# Reading a minibinder interface on a Serratia MchS3 family protein

The surface covered by this 94-residue minibinder lies mostly along strands of its target, an MchS3 family protein from Serratia. Lysines and arginines mingle there with leucines and valines, while loop phenylalanines and a helix bearing an aspartate border the site.

Target sequence: MELTMRILKLLIPFLILHSSFLKAAENTEYEILKKTSFFSLGMNGFAGKISDGEMAYNAILNKNNSKDIFIRLAKDEKATPEAKLYAACGLIKLSYREMDPLFLPYKKNKITLLKGDVLRRVSFYDEYTLVLKHGCE

Starting binder: SKPTIEDWKKELSEFMPNPTLSVEYDSDPDDSPVYTLKHGHFFLDADDDEVLLYYANSKGIEHVEFDLDEESFEDIIKKLKEFAKEKIEEEANQ

Predicted complex (target, then binder):
């Protein structure tokens, strides 16, 4: 009994710390995606790798609160337009309907796409329209 | 007046001596197209409003960007050259 209570007393702070550490990791993925400077899907670039931004996007997409996170990202004035295109991808995949109020404010922005080892700078609105029509995969 | 793509090409020829030029047109014909100069690991993107310079290699992609309404062409060229020299030096040290 006494030893069990001592172990439990040590485990409770460890579990609380573990939970805070998981929330910090969640915030890290949001911060990585928020600052992404290019949009890519799949293996691209000179190393043929999935980008850090897409990895963060996929991690967020798999969370139970993914819809709320992507809505937050879409409204975040410090997020790049590329990050907002990822948010549009996520919300379409999650069957969210009210897309235009979230994304039309950024329609005049330009974004950088990576496909293969080539960077292209294009209209946010043009790519957003393709996301509405076809999704992102 | 606003810099042309030939102005960028001329001033940046030291690290982009024979760039490939491409153009991305906006579906809105009133919006400026984006001109891209590509040489090796460098991608320079320019339109009426902004210029960006990317350096892309196996470690990732880095960039600088400038608003043409907020900085002079001369100051932007100086900073673009500083970025380019830094990336070339970093690559040489690997």
């Amino acid at each position: 009994m006494e030893l069990t209570m001592r172990i439990l007393k040590l485990l409770i702070p460890f579990l609380i710390l573990h939970s805070s550490f998981l929330k910090a990791a969640e915030n890290t993925e949001y911060e990585i995606l928020k600052k992404t400077s290019f949009f890519s899907l799949g293996m691209n670039g000179f190393a043929g790798k999935i980008s850090d931004g897409e990895m963060a996007y996929n991690a967020i997409l798999n969370k139970n609160n993914s819809k709320d996170i992507f809505i937050r990202l879409a409204k975040d004035e410090k997020a790049t337009p590329e990050a907002k295109l990822y948010a549009a991808c996520g919300l379409i995949k999650l069957s969210y309907r009210e897309m235009d109020p979230l994304f039309l404010p950024y329609k005049k922005n330009k974004i950088t796409l990576l496909k293969g080892d080539v960077l292209r700078r294009v209209s946010f609105y043009d790519e957003y329209t393709l996301v509405l029509k076809h999704g992102c995969e | 007046s606003k810099p042309t793509i030939e102005d960028w090409k001329k001033e940046l020829s030291e690290f982009m001596p024979n760039p490939t030029l491409s153009v991305e047109y906006d579906s809105d014909p009133d919006d400026s197209p984006v001109y891209t100069l590509k040489h090796g690991h460098f991608f320079l993107d320019a339109d009426d409003d902004e210029v960006l310079l990317y350096y892309a290699n196996s470690k990732g992609i880095e960039h600088v960007e400038f608003d043409l309404d907020e900085e002079s062409f001369e100051d932007i060229i100086k900073k673009l050259k500083e970025f380019a020299k830094e990336k070339i030096e970093e690559e040489a040290n690997q």

Nothing was measured in a lab: every structure and outcome here was computed. Each variant made one change to the parent sequence, meaning the best binder up to that point.

## 1. Ser27→Asp

In silico, Ser27→Asp sharply lowered predicted affinity. The binder's loop serine had hydrogen-bonded to target Asp126, in part through backbone, but the variant could not be placed on the target with confidence. Repulsion between neighbouring carboxylates was a likely cause, and the serine stayed.

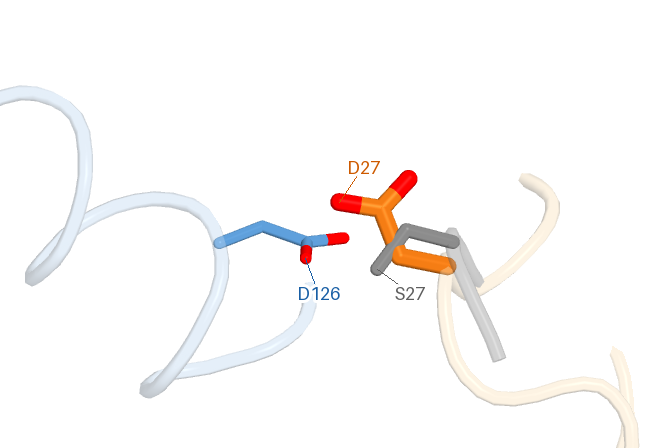
Ser27→Asp laid onto the parent's pose near target Asp126, with the old side chain gray, the new one orange and the target residue blue. Throughout, dashed lines are the polar contacts of just the one model drawn; the description keeps to bonds found in a majority of the models.

## 2. His41→Val

Judged against the parent sequence, the His41→Val variant's modelled hold was far looser. The histidine, in a binder loop, had rested against target Phe46, and no reliable binding arrangement emerged without it. A short, branched valine probably could not replace a flat ring against that aromatic surface.

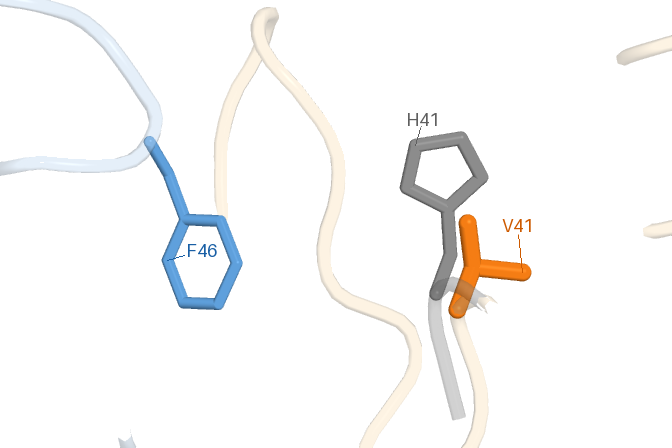
His41→Val beside target Phe46.

## 3. Phe43→Tyr

In the presence of Phe43→Tyr, predicted binding was enhanced. On the binder's third strand, phenylalanine had packed against target Val118 and Leu119. Tyrosine kept the Leu119 contact and gave up Val118, while forming a hydrogen bond to the backbone of target Asp117.

The added hydroxyl seemed to give the ring a polar anchor, worth more than the salt bridge lost elsewhere between binder Asp28 and target Lys108. This variant became the parent sequence.

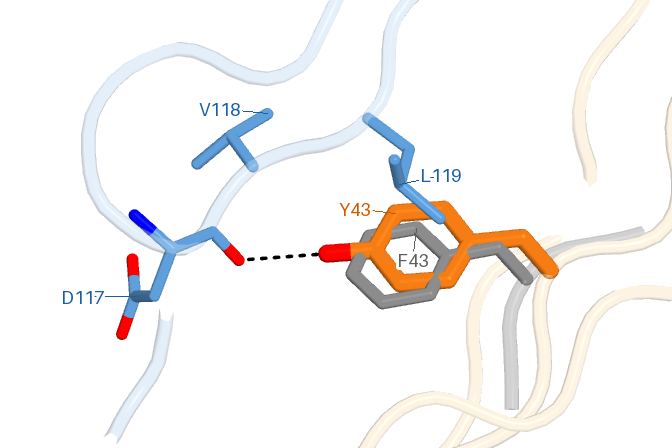
Phe43→Tyr with target Asp117, Val118 and Leu119.

## 4. Ser27→Asn

When Ser27→Asn was introduced, computed binding was greatly weakened. Asparagine still hydrogen-bonded to target Asp126 and packed against it, but the backbone hydrogen bond disappeared. The return of binder Asp28's salt bridge to target Lys108 did not compensate.

Since asparagine is neutral, charge alone could not explain both results at this position. The loop may have needed serine's small size to sit properly against the target helix.

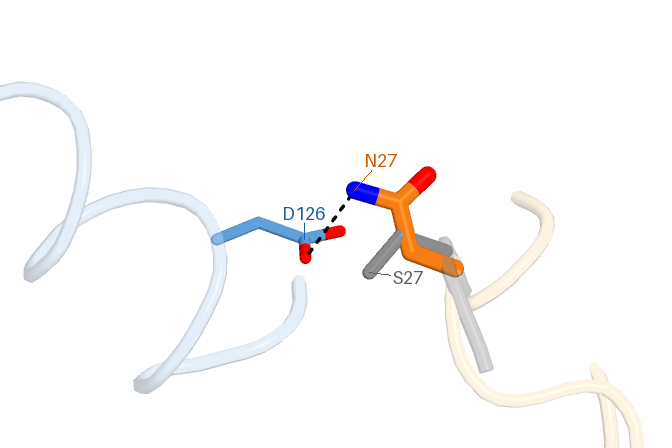
Ser27→Asn next to target Asp126.

## 5. Asp47→Leu

The Asp47→Leu variant's predicted affinity was lower than the parent's. The aspartate, on the third strand, had only grazed target Lys110 in this parent, whereas leucine packed against it. An acid near that lysine may have been more useful than extra nonpolar contact, particularly as the pair had formed a salt bridge in the starting design.

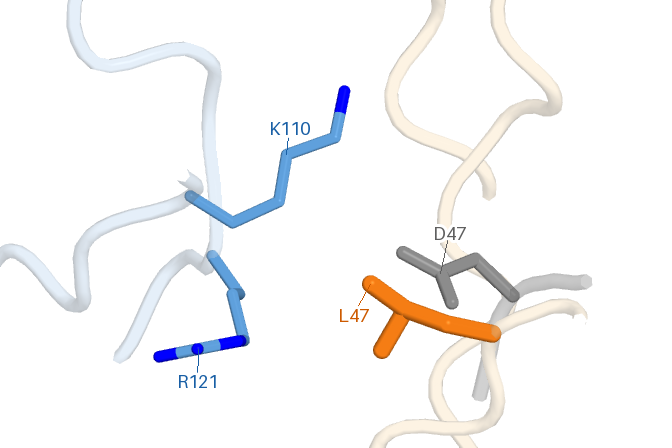
Asp47→Leu with target Lys110 and Arg121.

## 6. Tyr25→Lys

In silico, Tyr25→Lys reduced the expected affinity. The loop tyrosine had made only glancing contact with target Asp126, and lysine found no lasting partner. Such slight contacts did not explain the loss, and the parent sequence stood.

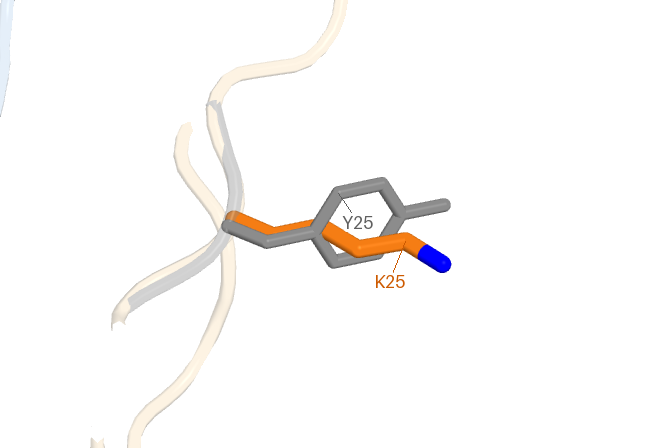
Tyr25→Lys, with no target residue close enough to be drawn.

## 7. Asp31→Val

Compared with the parent sequence, the Asp31→Val variant had a firmer predicted hold. This loop position traded a salt bridge with target Lys108 for packing against the same residue, whose long hydrocarbon stem can accommodate a nonpolar neighbour.

Nearby, binder Asp26 lost a salt bridge to target Lys110 and gained a hydrogen bond and packing with target Ser123. The benefit may therefore have come partly from the loop settling differently. Val31 was carried forward alongside Tyr43.

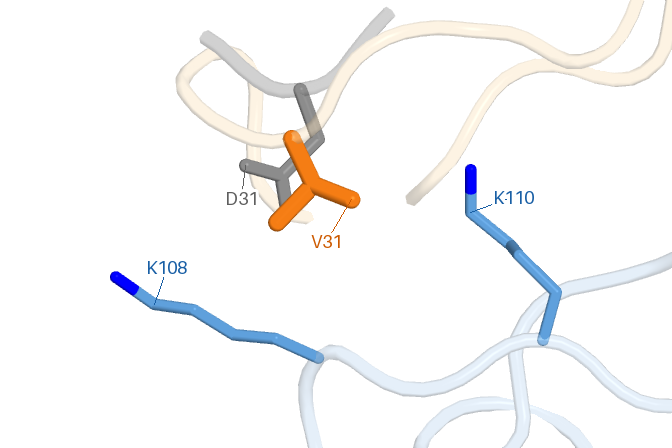
Asp31→Val with target Lys108 and Lys110.

## 8. Glu24→Gly

With Glu24→Gly present, modelled binding was greatly diminished. The first-strand glutamate had formed a salt bridge with target Arg120 and leaned on target Val122, and glycine kept neither contact. Binder Asp26 also lost its packing with target Ser123, while binder Tyr54 and His63 lost contacts with target Ser37. Removing the side chain probably cost a charged anchor, and glycine's flexibility may have loosened the strand too.

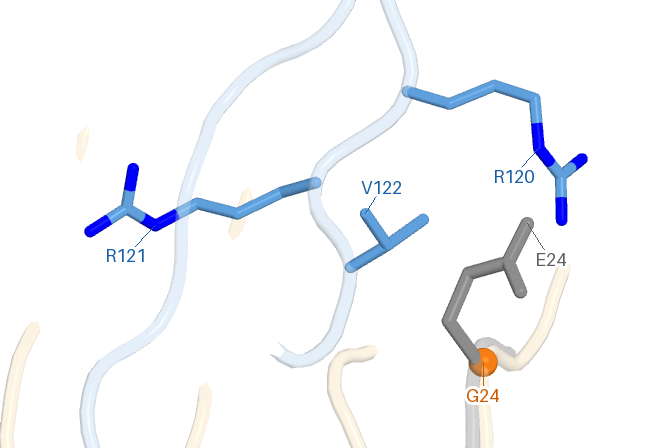
Glu24→Gly with target Arg120, Arg121 and Val122.

## 9. Ile61→Leu

Introducing Ile61→Leu into the parent sequence severely weakened predicted binding. From the fifth strand, isoleucine had nestled against target Phe38, Leu114 and Leu119. Leucine lost touch with Leu114.

Binder Tyr43 and Ala56 picked up packing with target Phe46, but binder Asp26, Val31 and Tyr54 lost contacts with target Ser123, Lys108 and Ser37, respectively. Because leucine and isoleucine are isomers, the result suggested that this hydrophobic patch was sensitive to where the side chain branched.

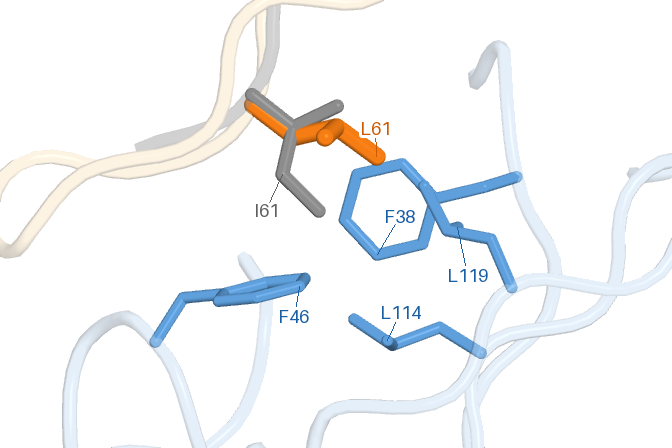
Ile61→Leu among target Phe38, Phe46, Leu114 and Leu119.

## 10. Leu52→Glu

The Leu52→Glu variant's computed affinity fell far below the parent's. Leucine, on the fourth strand, had lain against target Arg121, and the variant gave no trustworthy model of the complex. An acid can look like a natural partner for arginine, but this spot probably called for nonpolar packing, where burying a carboxylate would be costly.

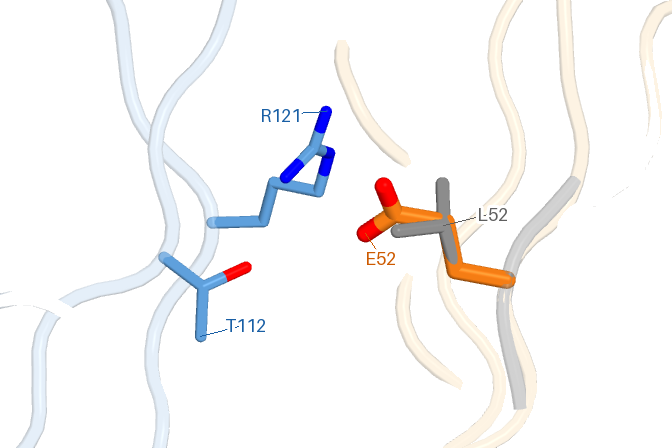
Leu52→Glu laid onto the parent's pose, with target Thr112 and Arg121.

## 11. Ala56→Leu

In silico, Ala56→Leu left predicted affinity about where it was. The fourth-strand alanine had just brushed target Phe46 and Leu119, and leucine reached far enough to pack against both. There was apparently room for the larger side chain, but filling it brought no clear benefit, so alanine remained.

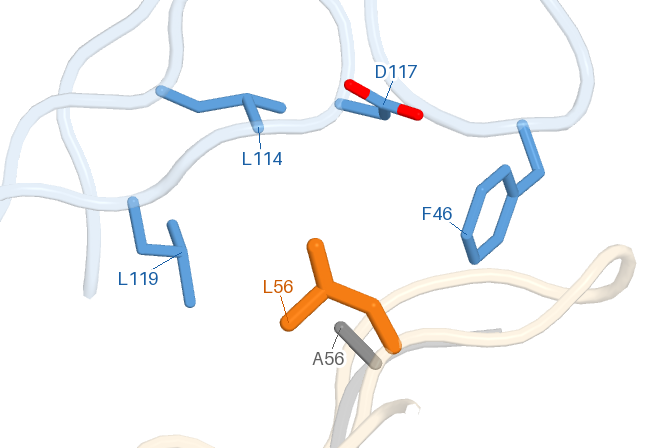
Ala56→Leu with target Phe46, Leu114, Asp117 and Leu119.

## 12. Asp45→Phe

Judged against the parent sequence, the Asp45→Phe variant's modelled hold was firmer. On the third strand, aspartate had packed against target Arg121 without forming a salt bridge. Phenylalanine spread across target Leu119, Arg120 and Arg121, and its broad ring plausibly suited the nonpolar parts of that strand better.

Binder Tyr43 also gained a hydrogen bond to the backbone of target Leu119, and binder Tyr54 gained packing with target Ser37. Phe45 joined Val31 and Tyr43 in the parent sequence.

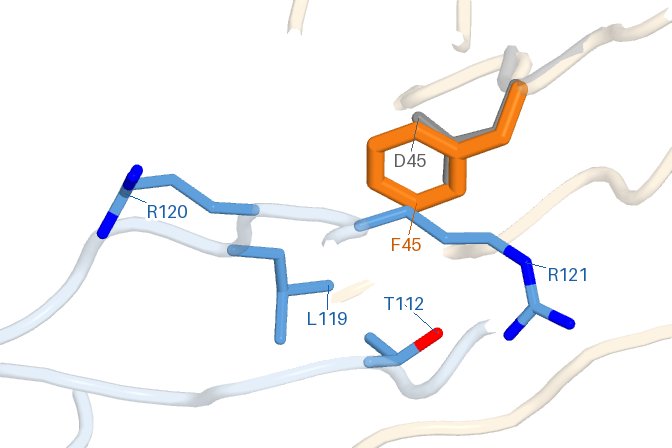
Asp45→Phe with target Thr112, Leu119, Arg120 and Arg121.

## 13. Ser32→Asp

In the presence of Ser32→Asp, predicted binding appeared unaffected. Either residue at this loop position made a backbone hydrogen bond with target Lys110, which probably explained why the side chain mattered little. The change was not kept.

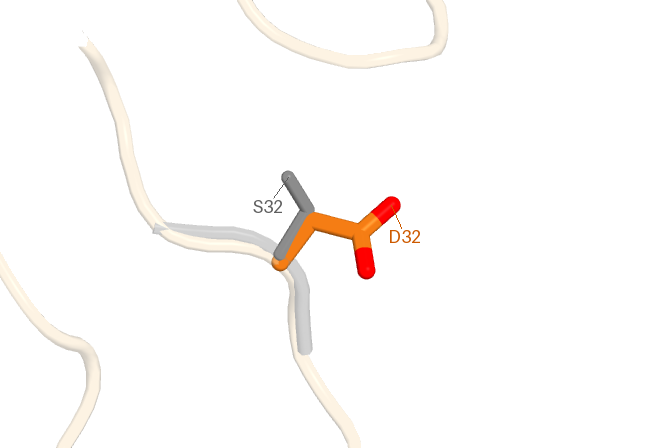
Ser32→Asp, shown without target residues.

## 14. Pro29→Asp

When Pro29→Asp was introduced, computed binding was essentially unchanged. Neither residue made a persistent contact with the target from this part of the loop. The position seemed to tolerate added charge and flexibility, but with nothing gained, proline stayed.

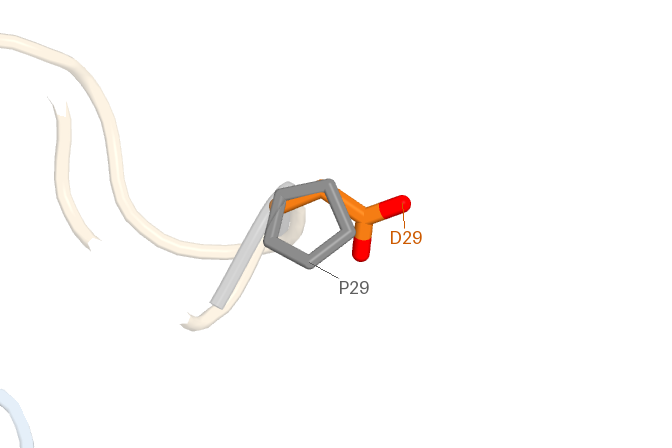
Pro29→Asp, with no target residue near enough to show.

## 15. Glu50→Phe

The Glu50→Phe variant's expected affinity was about the same as the parent's. The fourth-strand glutamate had formed a salt bridge with target Arg121, while phenylalanine did not consistently touch the target. That bridge apparently contributed little overall, as can happen when water competes for charged groups. The parent kept its glutamate.

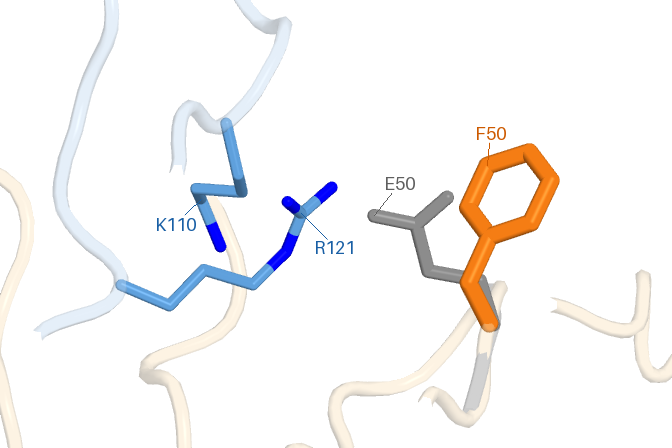
Glu50→Phe with target Lys110 and Arg121.

## 16. Tyr25→Arg

In silico, Tyr25→Arg made little difference to predicted affinity. Arginine, like tyrosine, only skimmed target Asp126, and it was not adopted. Positive charge alone was thus an unlikely explanation for the loss with lysine here, although those variants had different parents.

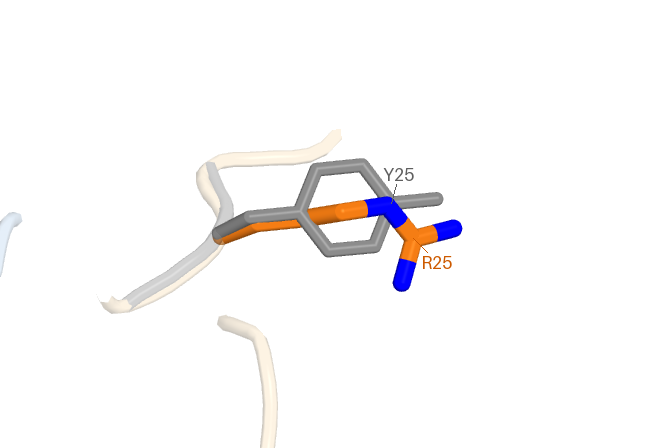
Tyr25→Arg, with no target residue within drawing range.

## 17. Ser58→Trp

Set against the parent sequence, the Ser58→Trp variant's modelled hold was neither firmer nor looser. Both residues made only marginal contact with target Phe46 and Ala47 from this binder loop. The large ring seemingly found no snug place to settle, and serine was retained.

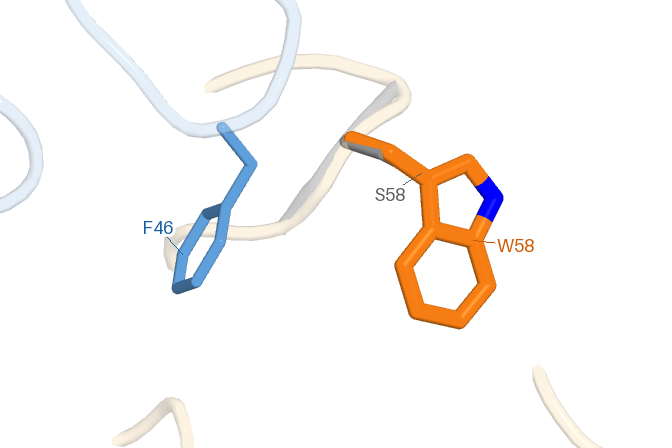
Ser58→Trp near target Phe46.

## What this target wants from a binder

The best design was variant 12, which combined Asp31→Val, Phe43→Tyr and Asp45→Phe. Its predicted binding was far better than that of the starting binder, and its interface was modelled with confidence.

Final binder: SKPTIEDWKKELSEFMPNPTLSVEYDSDPDVSPVYTLKHGHFYLFADDDEVLLYYANSKGIEHVEFDLDEESFEDIIKKLKEFAKEKIEEEANQ

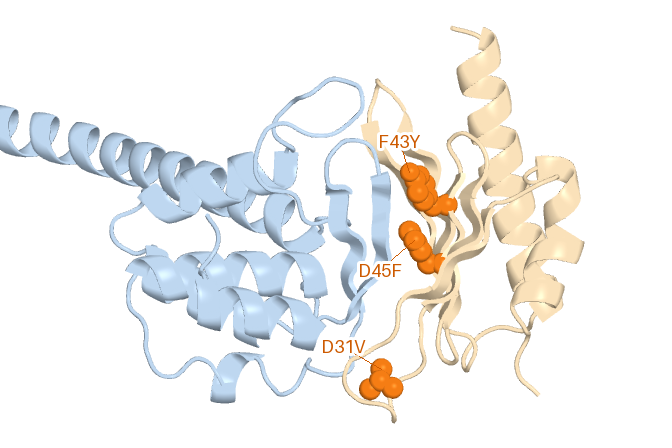
The whole final complex, with the target pale blue, the binder pale orange and the side chains that differ from the start as orange spheres.

The predictions favored a binder sheet that laid well-fitted nonpolar side chains over the target strand around Leu119 and Arg121. On the binder, that meant phenylalanine at 45, leucine at 52, and tyrosine at 43 to hydrogen-bond with target backbone. Isoleucine at 61 suited the patch formed by target Phe38, Leu114 and Leu119, histidine at 41 suited target Phe46, and valine at 31 was preferred to aspartate beside target Lys108.

Among the binder's polar positions, the predictions favored glutamate at 24 for target Arg120, a small serine at 27 for target Asp126, and aspartate at 47 near target Lys110. Binder Val34 and Tyr54 also sat in the interface but were never varied.

The predictions argued against putting an acid at binder position 27 or 52, enlarging Ser27, stripping the side chain from Glu24, replacing the ring of His41 with valine, or moving the branch of Ile61. Lysine at 25 was also disfavored, for unclear reasons. The changes tried at 29, 32, 50, 56 and 58 made little difference, so an added contact or a salt bridge was not by itself a sign of stronger predicted binding.